Q: The target is a cephalosporin hydroxylase from Pseudomonas, possibly just one domain: MQVFSQGVNGANRWKGLPLLKGVYDFTLYPLMLEHIKPATIFEFGSEAGGSAVWLADLMRMFNLDCHVYSVDLAPPLTRHDQVTFIQGDAHSPEKTFPADFLRQAPHPWLVIEDSHVNIGGILAHFSAHMQPGDYFIIEDENAESEIGQHLLLNPNQYRVDTFFTDYFGYNATCSPDQILAFMPA

The starting binder is an antibody Fv, each chain numbered sequentially: VH: QVQLVQSGAEVKKPGASVKVSCKASGYTFTNKNIHWVRQAPGQRLEWMGWIRLGNGETRYSQKFQDRVTITRDTSTTTAYMELSSLRSEDTAVYYCALGPISPWSKLPDIWGQGTMVTVSS VL: DIVMTQSPDSLAVSLGERATINCKSSQSLQIWDDEKNLLAWYQQKPGQPPNLLIYWADERASGVPDRFSGSGSGTDFTLTISSLQAEDVAVYYCHQYFSFPPTFGGGTKVEIK

Co-folded model of the target and the binder:
Amino acid sequence: MQVFSQGVNGANRWKGLPLLKGVYDFTLYPLMLEHIKPATIFEFGSEAGGSAVWLADLMRMFNLDCHVYSVDLAPPLTRHDQVTFIQGDAHSPEKTFPADFLRQAPHPWLVIEDSHVNIGGILAHFSAHMQPGDYFIIEDENAESEIGQHLLLNPNQYRVDTFFTDYFGYNATCSPDQILAFMPA
Amino acid sequence: QVQLVQSGAEVKKPGASVKVSCKASGYTFTNKNIHWVRQAPGQRLEWMGWIRLGNGETRYSQKFQDRVTITRDTSTTTAYMELSSLRSEDTAVYYCALGPISPWSKLPDIWGQGTMVTVSS
Amino acid sequence: DIVMTQSPDSLAVSLGERATINCKSSQSLQIWDDEKNLLAWYQQKPGQPPNLLIYWADERASGVPDRFSGSGSGTDFTLTISSLQAEDVAVYYCHQYFSFPPTFGGGTKVEIK
């Protein structure tokens, strides 16, 4: 049985920036990054920029070339050499990341949905360009129906990576279907 | 600290081919890409194509795509540009350069020293 | 292809004076509506490769003196050398990296008057 603390989520910082992650995520993300070794991370929902900077710093500490694209309607002023903060609307992911952009972005990809809007649209847009080794993480437990609908319509496209969803025990993350490995049959 | 070191100057006759090398040193083999750009005397820089060193994926300028072949050797971290059916107007300095790690990101400032290719009868 | 047009073709400026170089692209280079533009400025001296001065239209590359500045958005861009030094004699090129093929301007030769 996992245990969450609301106060712990609000207390975490990275380089002085708020980092709104659960305590289990602080273990899971480094493990996922080392497993996936993403060359490109796409993040929807930048907040103050803490998570984007944290992920970029972790990849640098692992001595892996990686660039983070972090999208928000109101991007932060934070700067980092390995992060591009983008003003963009998650309802129109094709405008932020058009096909020509995505064809140039090196794989493996890690796509993190944390804006809590248009999860189905973001899934659909990126799924058209995904390759084996790419991952999709949805950090919104309330998105189970949108994720389930996409997976139902595309049954051989993703697998839930239960090594990560169940790392601290059954349902130790926010949702058992939030960590999707692109593994087309 | 990344450096790009190119092969030496070449003199060729019309109709021949030339192969220029670009060795990347001081860097671990990763997702880097190498662009090839040429500059005829007194002319602007002209992009020819690129290769991603990690997987060998290439993209060519439409102007050159039927005459240029870009390859790499992962064991030596070296890119090669071969231009065939040479003409006198192919006389130029040929450069390799690093591109951005990911699209639309920070633009690096790392260029090879240039390789002069002279095509004359 | 995106056509890059520079003006003037050559420019003679007294030491310590301001030099201004203009570049126009045939289509907008602006991305993400956040004022980023995929335009770079290069300096090239005889017998040398190009040297990056500015990227994203207004960001100085590492080690570039603060007398070099870039401005502009969309299709109209400017490189300014606020106080010309002897070592700034070179040809300057604008460059778009918005779309393939990436293209360069025709160059502006800067000389001391």
């Amino acid at each position: 049985m996992q245990v969450f603390s609301q106060g712990v989520n609000g207390a975490n910082r990275w380089k002085g920036l708020p980092l709104l992650k659960g305590v289990y995520d602080f273990t899971l993300y480094p493990l996922m990054l080392e497993h996936i070794k993403p060359a490109t991370i796409f993040e929807f929902g930048s907040e103050a920029g803490g998570s984007a900077v944290w992920l970029a710093d972790l990849m640098r500490m692992f001595n892996l070339d990686c660039h983070v694209y972090s999208v928000d309607l109101a991007p932060p002023l934070t700067r980092h050499d390995q992060v591009t903060f983008i003003q963009g609307d998650a309802h129109s992911p094709e405008k932020t990341f058009p096909a020509d952009f995505l064809r140039q972005a090196p794989h493996p990809w890690l796509v993190i949905e944390d804006s809590h809007v248009n999860i189905g649209g973001i899934l659909a847009h990126f799924s058209a360009h995904m390759q084996p080794g790419d991952y999709f993480i949805i950090e919104d437990e309330n998105a189970e129906s949108e994720i389930g609908q996409h997976l139902l319509l595309n049954p051989n496209q993703y697998r839930v990576d239960t090594f990560f969803t169940d790392y601290f025990g059954y349902n130790a993350t926010c949702s058992p279907d939030q960590i999707l490995a692109f593994m087309p049959a | 600290q990344v450096q790009l070191v190119q092969s030496g100057a070449e003199v060729k006759k019309p109709g021949a081919s030339v192969k220029v090398s670009c060795k990347a040193s001081g860097y671990t083999f990763t997702n880097k890409n190498i662009h090839w750009v040429r500059q005829a005397p007194g002319q602007r820089l002209e992009w020819m194509g690129w290769i991603r060193l990690g997987n060998g994926e290439t993209r060519y300028s439409q102007k050159f795509q039927d005459r240029v072949t870009i390859t790499r050797d992962t064991s030596t971290t070296t890119a090669y540009m071969e231009l065939s059916s040479l003409r006198s107007e192919d006389t130029a300095v040929y450069y390799c350069a690093l591109g951005p790690i990911s699209p639309w990101s920070k633009l690096p400032d790392i260029w090879g020293q240039g390789t002069m290719v002279t095509v004359s009868s | 292809d995106i056509v890059m047009t520079q003006s003037p073709d050559s420019l003679a400026v007294s030491l310590g004076e301001r030099a201004t170089i203009n570049c126009k692209s045939s289509q907008s280079l602006q991305i993400w509506d956040d004022e980023k533009n995929l335009l770079a400025w290069y300096q090239q001296k005889p017998g040398q490769p190009p040297n990056l001065l500015i990227y994203w239209a207004d960001e100085r590359a590492s080690g570039v003196p603060d007398r070099f500045s870039g401005s502009g958005s969309g299709t109209d861009f400017t490189l300014t050398i606020s106080s010309l030094q002897a070592e700034d004699v070179a040809v300057y090129y604008c460059h778009q990296y918005f779309s393939f093929p990436p293209t360069f301007g025709g160059g502006t030769k800067v000389e001391i008057k």

How does it sit?

A: All structures and outcomes here are computed, with no measurements behind them. Heavy CDR-H3 lies between a target strand carrying H67 and Y69 and a helix carrying F101 and Q104. Heavy R52 reaches target Q104 and P106, while heavy T30 and K32 engage target D65. Light W32 rests against target T84, I86 and T96, light F100 touches target Q104, and light E59 forms a salt bridge with target R79.

Q: What does the first trial, heavy P103N, do?

A: It ranks far lower than the start, which remains the baseline. This CDR-H3 proline nestles against target F101, Q104 and A105, and its backbone hydrogen-bonds to target Y69. With asparagine, no reliable placement emerges. A polar amide probably suits this largely nonpolar spot poorly.

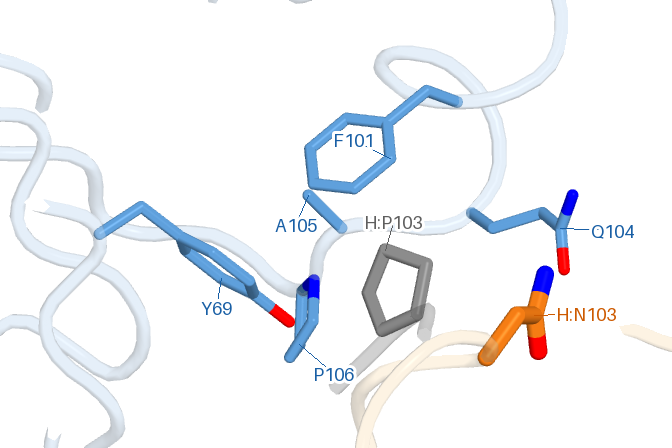
Heavy P103N laid onto the earlier pose near target Y69, F101 and Q104, with the old side chain gray, the new one orange and target residues blue. Throughout, dashed lines are the polar contacts of just the one model drawn; the description keeps to bonds found in a majority of the models.

Q: And heavy P103G?

A: Predicted affinity falls sharply, and the pose is again uncertain. Glycine removes the ring and frees the backbone, so proline may supply both packing and loop shape.

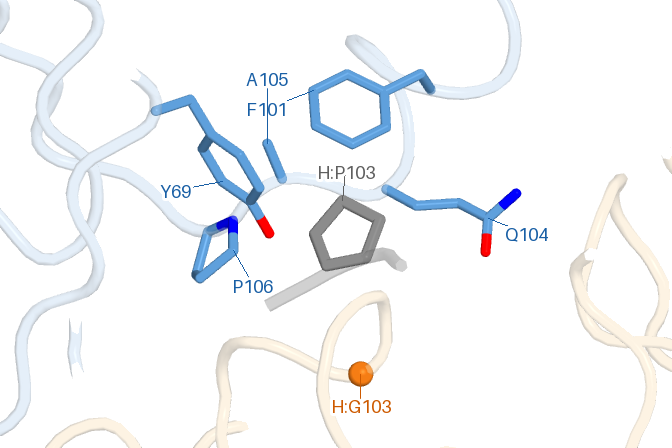
Heavy P103G with target Y69, F101, Q104 and A105.

Q: What about heavy R52S + light F100V?

A: The pair ranks lower. In CDR-H2, serine gives up arginine's hydrogen bond to the target Q104 backbone and its contact with target P106, presumably for lack of reach. The CDR-L3 valine still touches target Q104, though either mutation could contribute to the loss.

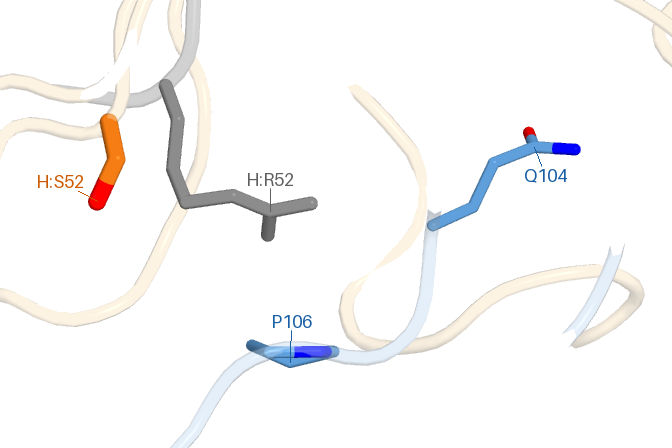
Heavy R52S with target Q104 and P106.

Q: How does heavy W104M fare?

A: It ranks much lower. The CDR-H3 tryptophan lies against target P98 and F101, whereas the methionine variant cannot be placed with confidence. A flexible chain may be a poor substitute for a flat aromatic surface.

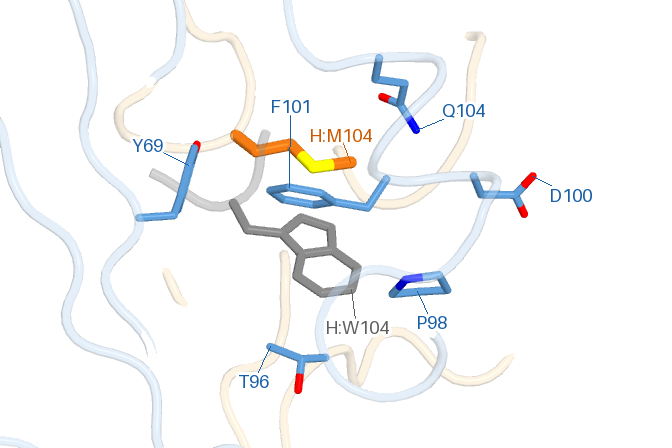
Heavy W104M with target P98 and F101.

Q: What happens with light P102R?

A: Predicted affinity rises, making this the baseline. Proline at this CDR-L3 position has no lasting contact, but arginine hydrogen-bonds to target Q104. Heavy P103 also gains packing against target Y69. A long polar side chain seems to bridge a gap to the helix.

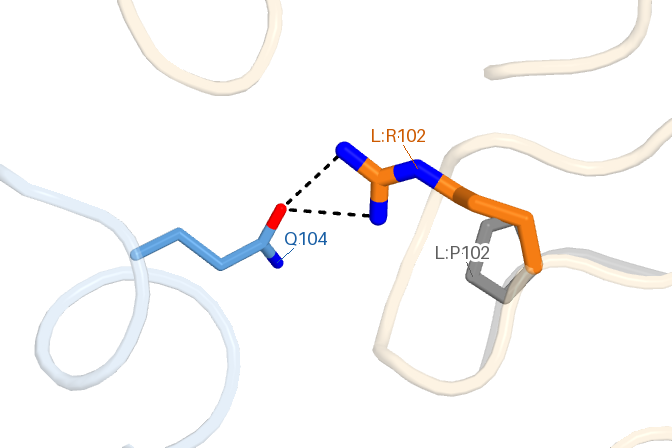
Light P102R with target Q104, the old binder laid onto the new pose.

Q: What does heavy P103N do on this baseline?

A: Once more it ranks far lower. Proline's contacts with target Y69, F101, Q104 and A105 give way to an uncertain pose, so the light arginine does not compensate.

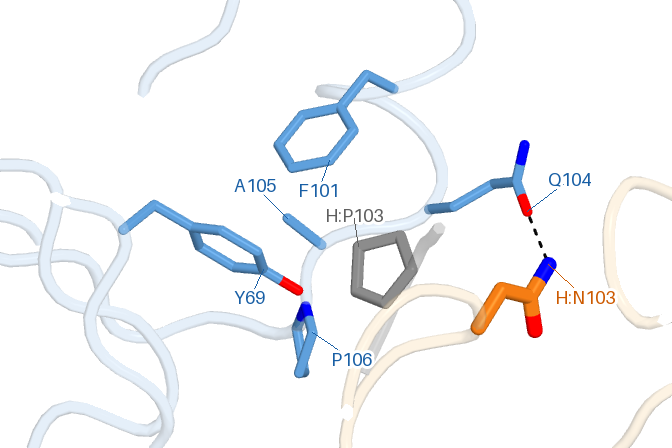
Heavy P103N with target Y69, F101, Q104 and A105.

Q: And light R102Y?

A: The ranking is essentially unchanged, and arginine stays. Tyrosine also hydrogen-bonds to target Q104, suggesting that reach and a polar tip matter more here than positive charge.

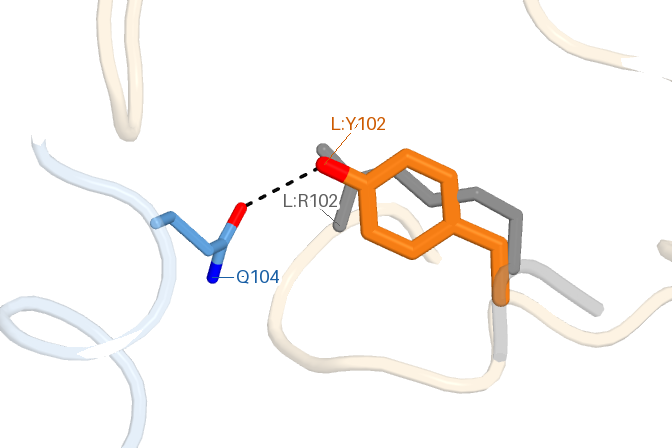
Light R102Y with target Q104.

Q: What comes of heavy R52S + light F100D?

A: Predicted affinity falls steeply. Heavy R52's contact with target P106 and light F100's with target Q104 both disappear, and the binder shifts. Light F98 and R102 lose their hydrogen bonds to target Q104, and heavy P103 loses its packing against target Y69. Aspartate may be less welcome than the earlier valine, given the acidic target D100 nearby, but the baselines differ and neither mutation is isolated.

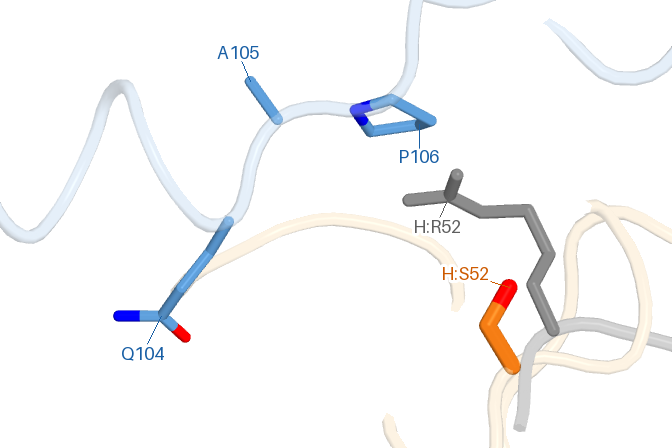
Heavy R52S with target Q104, A105 and P106.

Q: How about light F98R?

A: It ranks about level, so the baseline stands. In CDR-L3, phenylalanine's packing against target D100 becomes a salt bridge, while the backbone hydrogen bond to target Q104 persists. Light S99 gains a hydrogen bond to target D100, and heavy R59 leans against target R103. The cost of taking charged groups out of water may offset these gains.

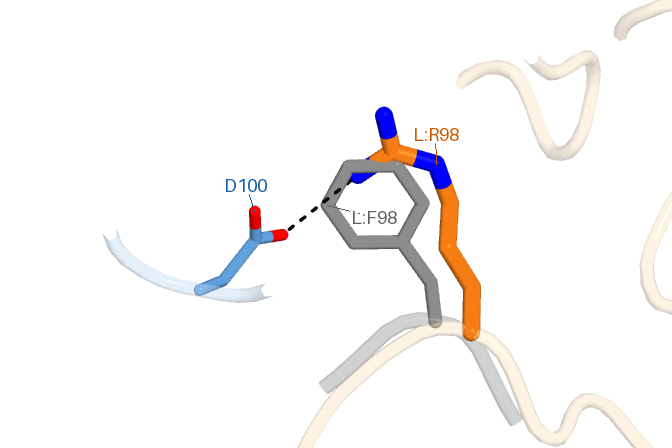
Light F98R with target D100.

Q: What does heavy R59Y + heavy S105T give?

A: It ranks higher and becomes the baseline. In CDR-H2, arginine's hydrogen bond to the target R103 backbone gives way to tyrosine packing against that residue, plausibly also easing repulsion between like charges. In CDR-H3, threonine touches target H67, which serine no longer holds steadily in the previous baseline. Light F100 gains contact with target R103, while heavy S102 loses target Y69. The credit belongs to the pair.

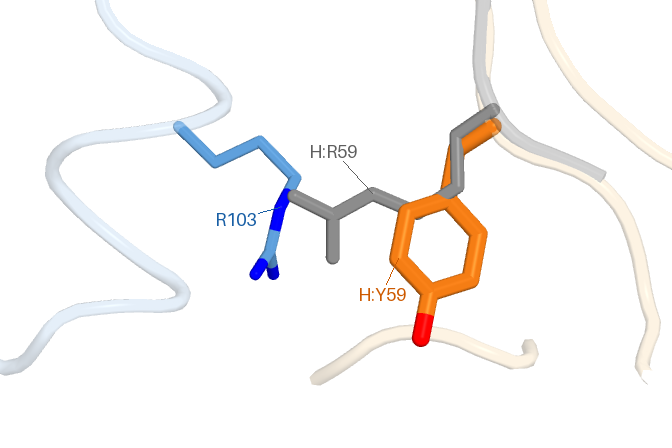
Heavy R59Y with target R103, the old binder laid onto the new pose.

Q: And light S99W?

A: Predicted affinity falls, so serine stays. Both side chains touch target D100 from CDR-L3, but with tryptophan, light F100 loses target R103. The bulky ring may disturb its neighbor without reaching anything new.

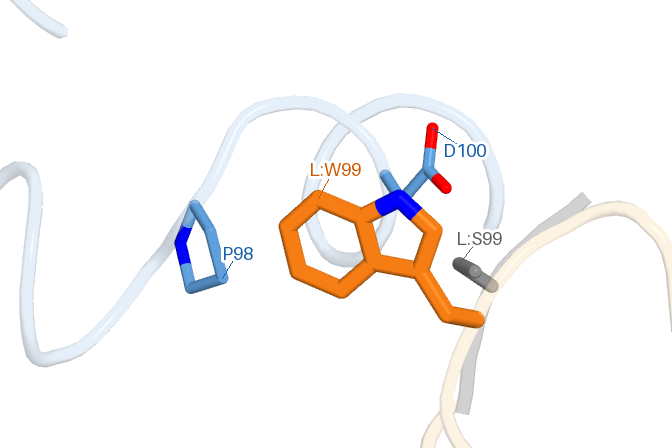
Light S99W with target P98 and D100.

Q: What about heavy S102Y + heavy W104Y?

A: This ranks higher and is carried forward. Where serine touches only target H67, heavy Y102 spreads across target C66, H67 and P106 and hydrogen-bonds to the C66 backbone. Heavy Y104 keeps an aromatic ring against target F101 but lets go of target P98. Heavy W50 now meets target R103 and Q104, and heavy E57 hydrogen-bonds to target Q131. Filling the space beside H67 is a plausible benefit, though the mutations arrive together.

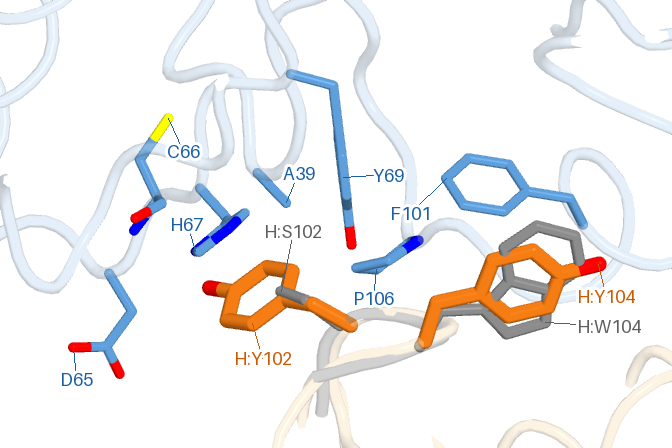
Heavy S102Y + heavy W104Y with target C66, H67, F101 and P106.

Q: What follows from heavy Y102S + heavy Y104F?

A: The design ranks far lower and is dropped. Serine retreats to target H67 alone, and the new heavy W50 and E57 contacts vanish. Phenylalanine still meets target F101. That points toward heavy position 102, but the missing hydroxyl at 104 could matter too.

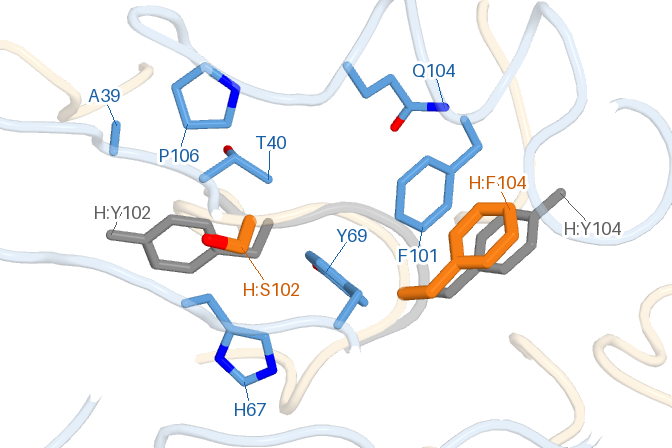
Heavy Y102S + heavy Y104F with target H67, F101 and P106.

Q: How does heavy R52K + heavy P103A do?

A: Predicted affinity falls a long way. Lysine hydrogen-bonds to the backbone of target R103 and A105, replacing arginine's hold on Q104 and P106. Alanine keeps most of proline's contacts, except the packing against target Y69. Heavy E57 loses target Q131, and light F100 loses packing against target D100. These changes do not clearly explain so large a drop; lost loop rigidity may contribute.

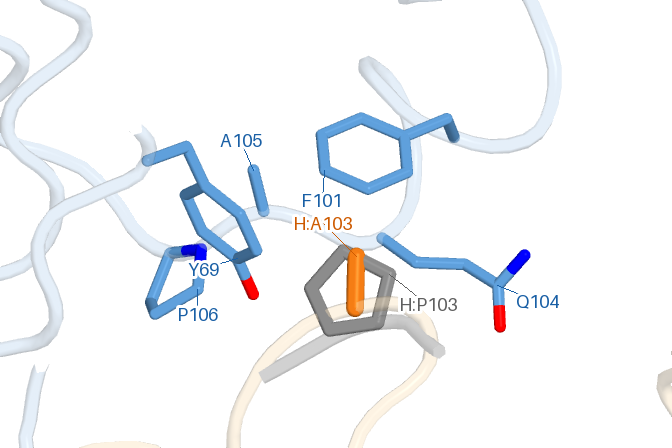
Heavy P103A with target Y69, F101, Q104 and A105.

Q: And heavy Y102K + light S99G?

A: It ranks much lower, leaving the baseline in place. Lysine keeps target H67 and hydrogen-bonds to target Q82, but abandons target C66 and P106. Heavy W50 also loses target Q104. Light position 99 only grazes target D100 either way, so the lost ring is the likelier cause, although glycine could loosen CDR-L3.

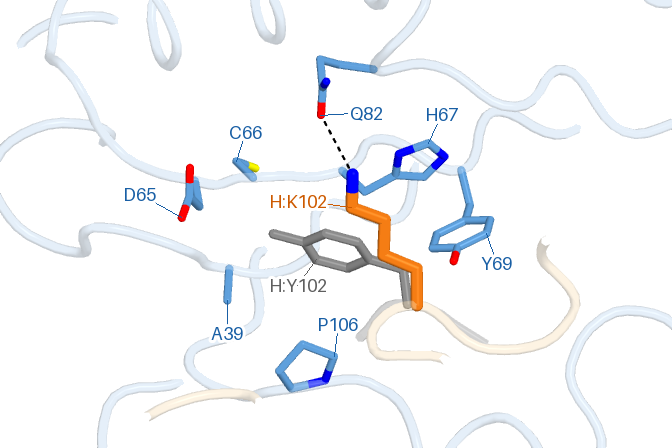
Heavy Y102K with target C66, H67, Q82 and P106.

Q: Which design is best overall?

A: The one carrying heavy R59Y + S102Y + W104Y + S105T and light P102R ranks far higher than the start, with a confidently predicted interface: VH: QVQLVQSGAEVKKPGASVKVSCKASGYTFTNKNIHWVRQAPGQRLEWMGWIRLGNGETYYSQKFQDRVTITRDTSTTTAYMELSSLRSEDTAVYYCALGPIYPYTKLPDIWGQGTMVTVSS VL: DIVMTQSPDSLAVSLGERATINCKSSQSLQIWDDEKNLLAWYQQKPGQPPNLLIYWADERASGVPDRFSGSGSGTDFTLTISSLQAEDVAVYYCHQYFSFPRTFGGGTKVEIK

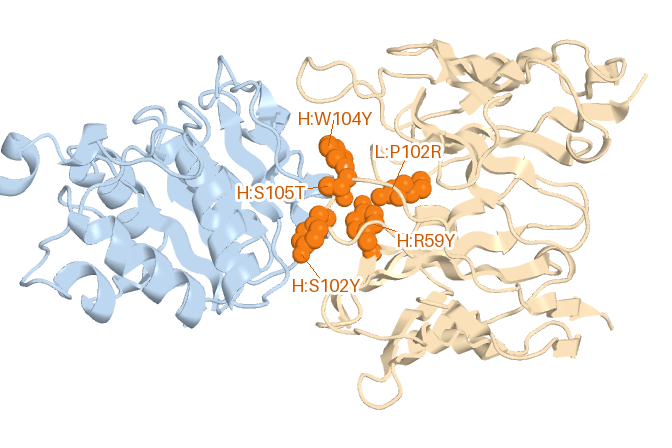
The whole final complex, with the target pale blue, the binder pale orange and side chains that differ from the start as orange spheres.

Q: What does this target want from a binder?

A: The predictions favor a CDR-H3 that fits between the target's H67/Y69 strand and F101/Q104 helix. That means proline at heavy 103, flanked by tyrosine at 102 for target C66, H67 and P106, and an aromatic residue at 104 for target F101, with tyrosine in the best design.

Around this core, they favor heavy R52 reaching target Q104 and P106, and a long hydrogen-bonding side chain, arginine or tyrosine, at light 102 for target Q104. Heavy Y59 against target R103 and heavy T105 against target H67 are favored as a pair. Heavy W50 and light F100 add aromatic cover to the helix. Light W32 keeps its place on target T84, I86 and T96 throughout the best design's patch, though no trial tests it.

The predictions argue against replacing heavy P103, putting methionine at heavy 104 or putting tryptophan at light 99. With less certainty, because the mutations come in pairs, they also discourage replacing heavy R52 or Y102 and shrinking or charging light F100.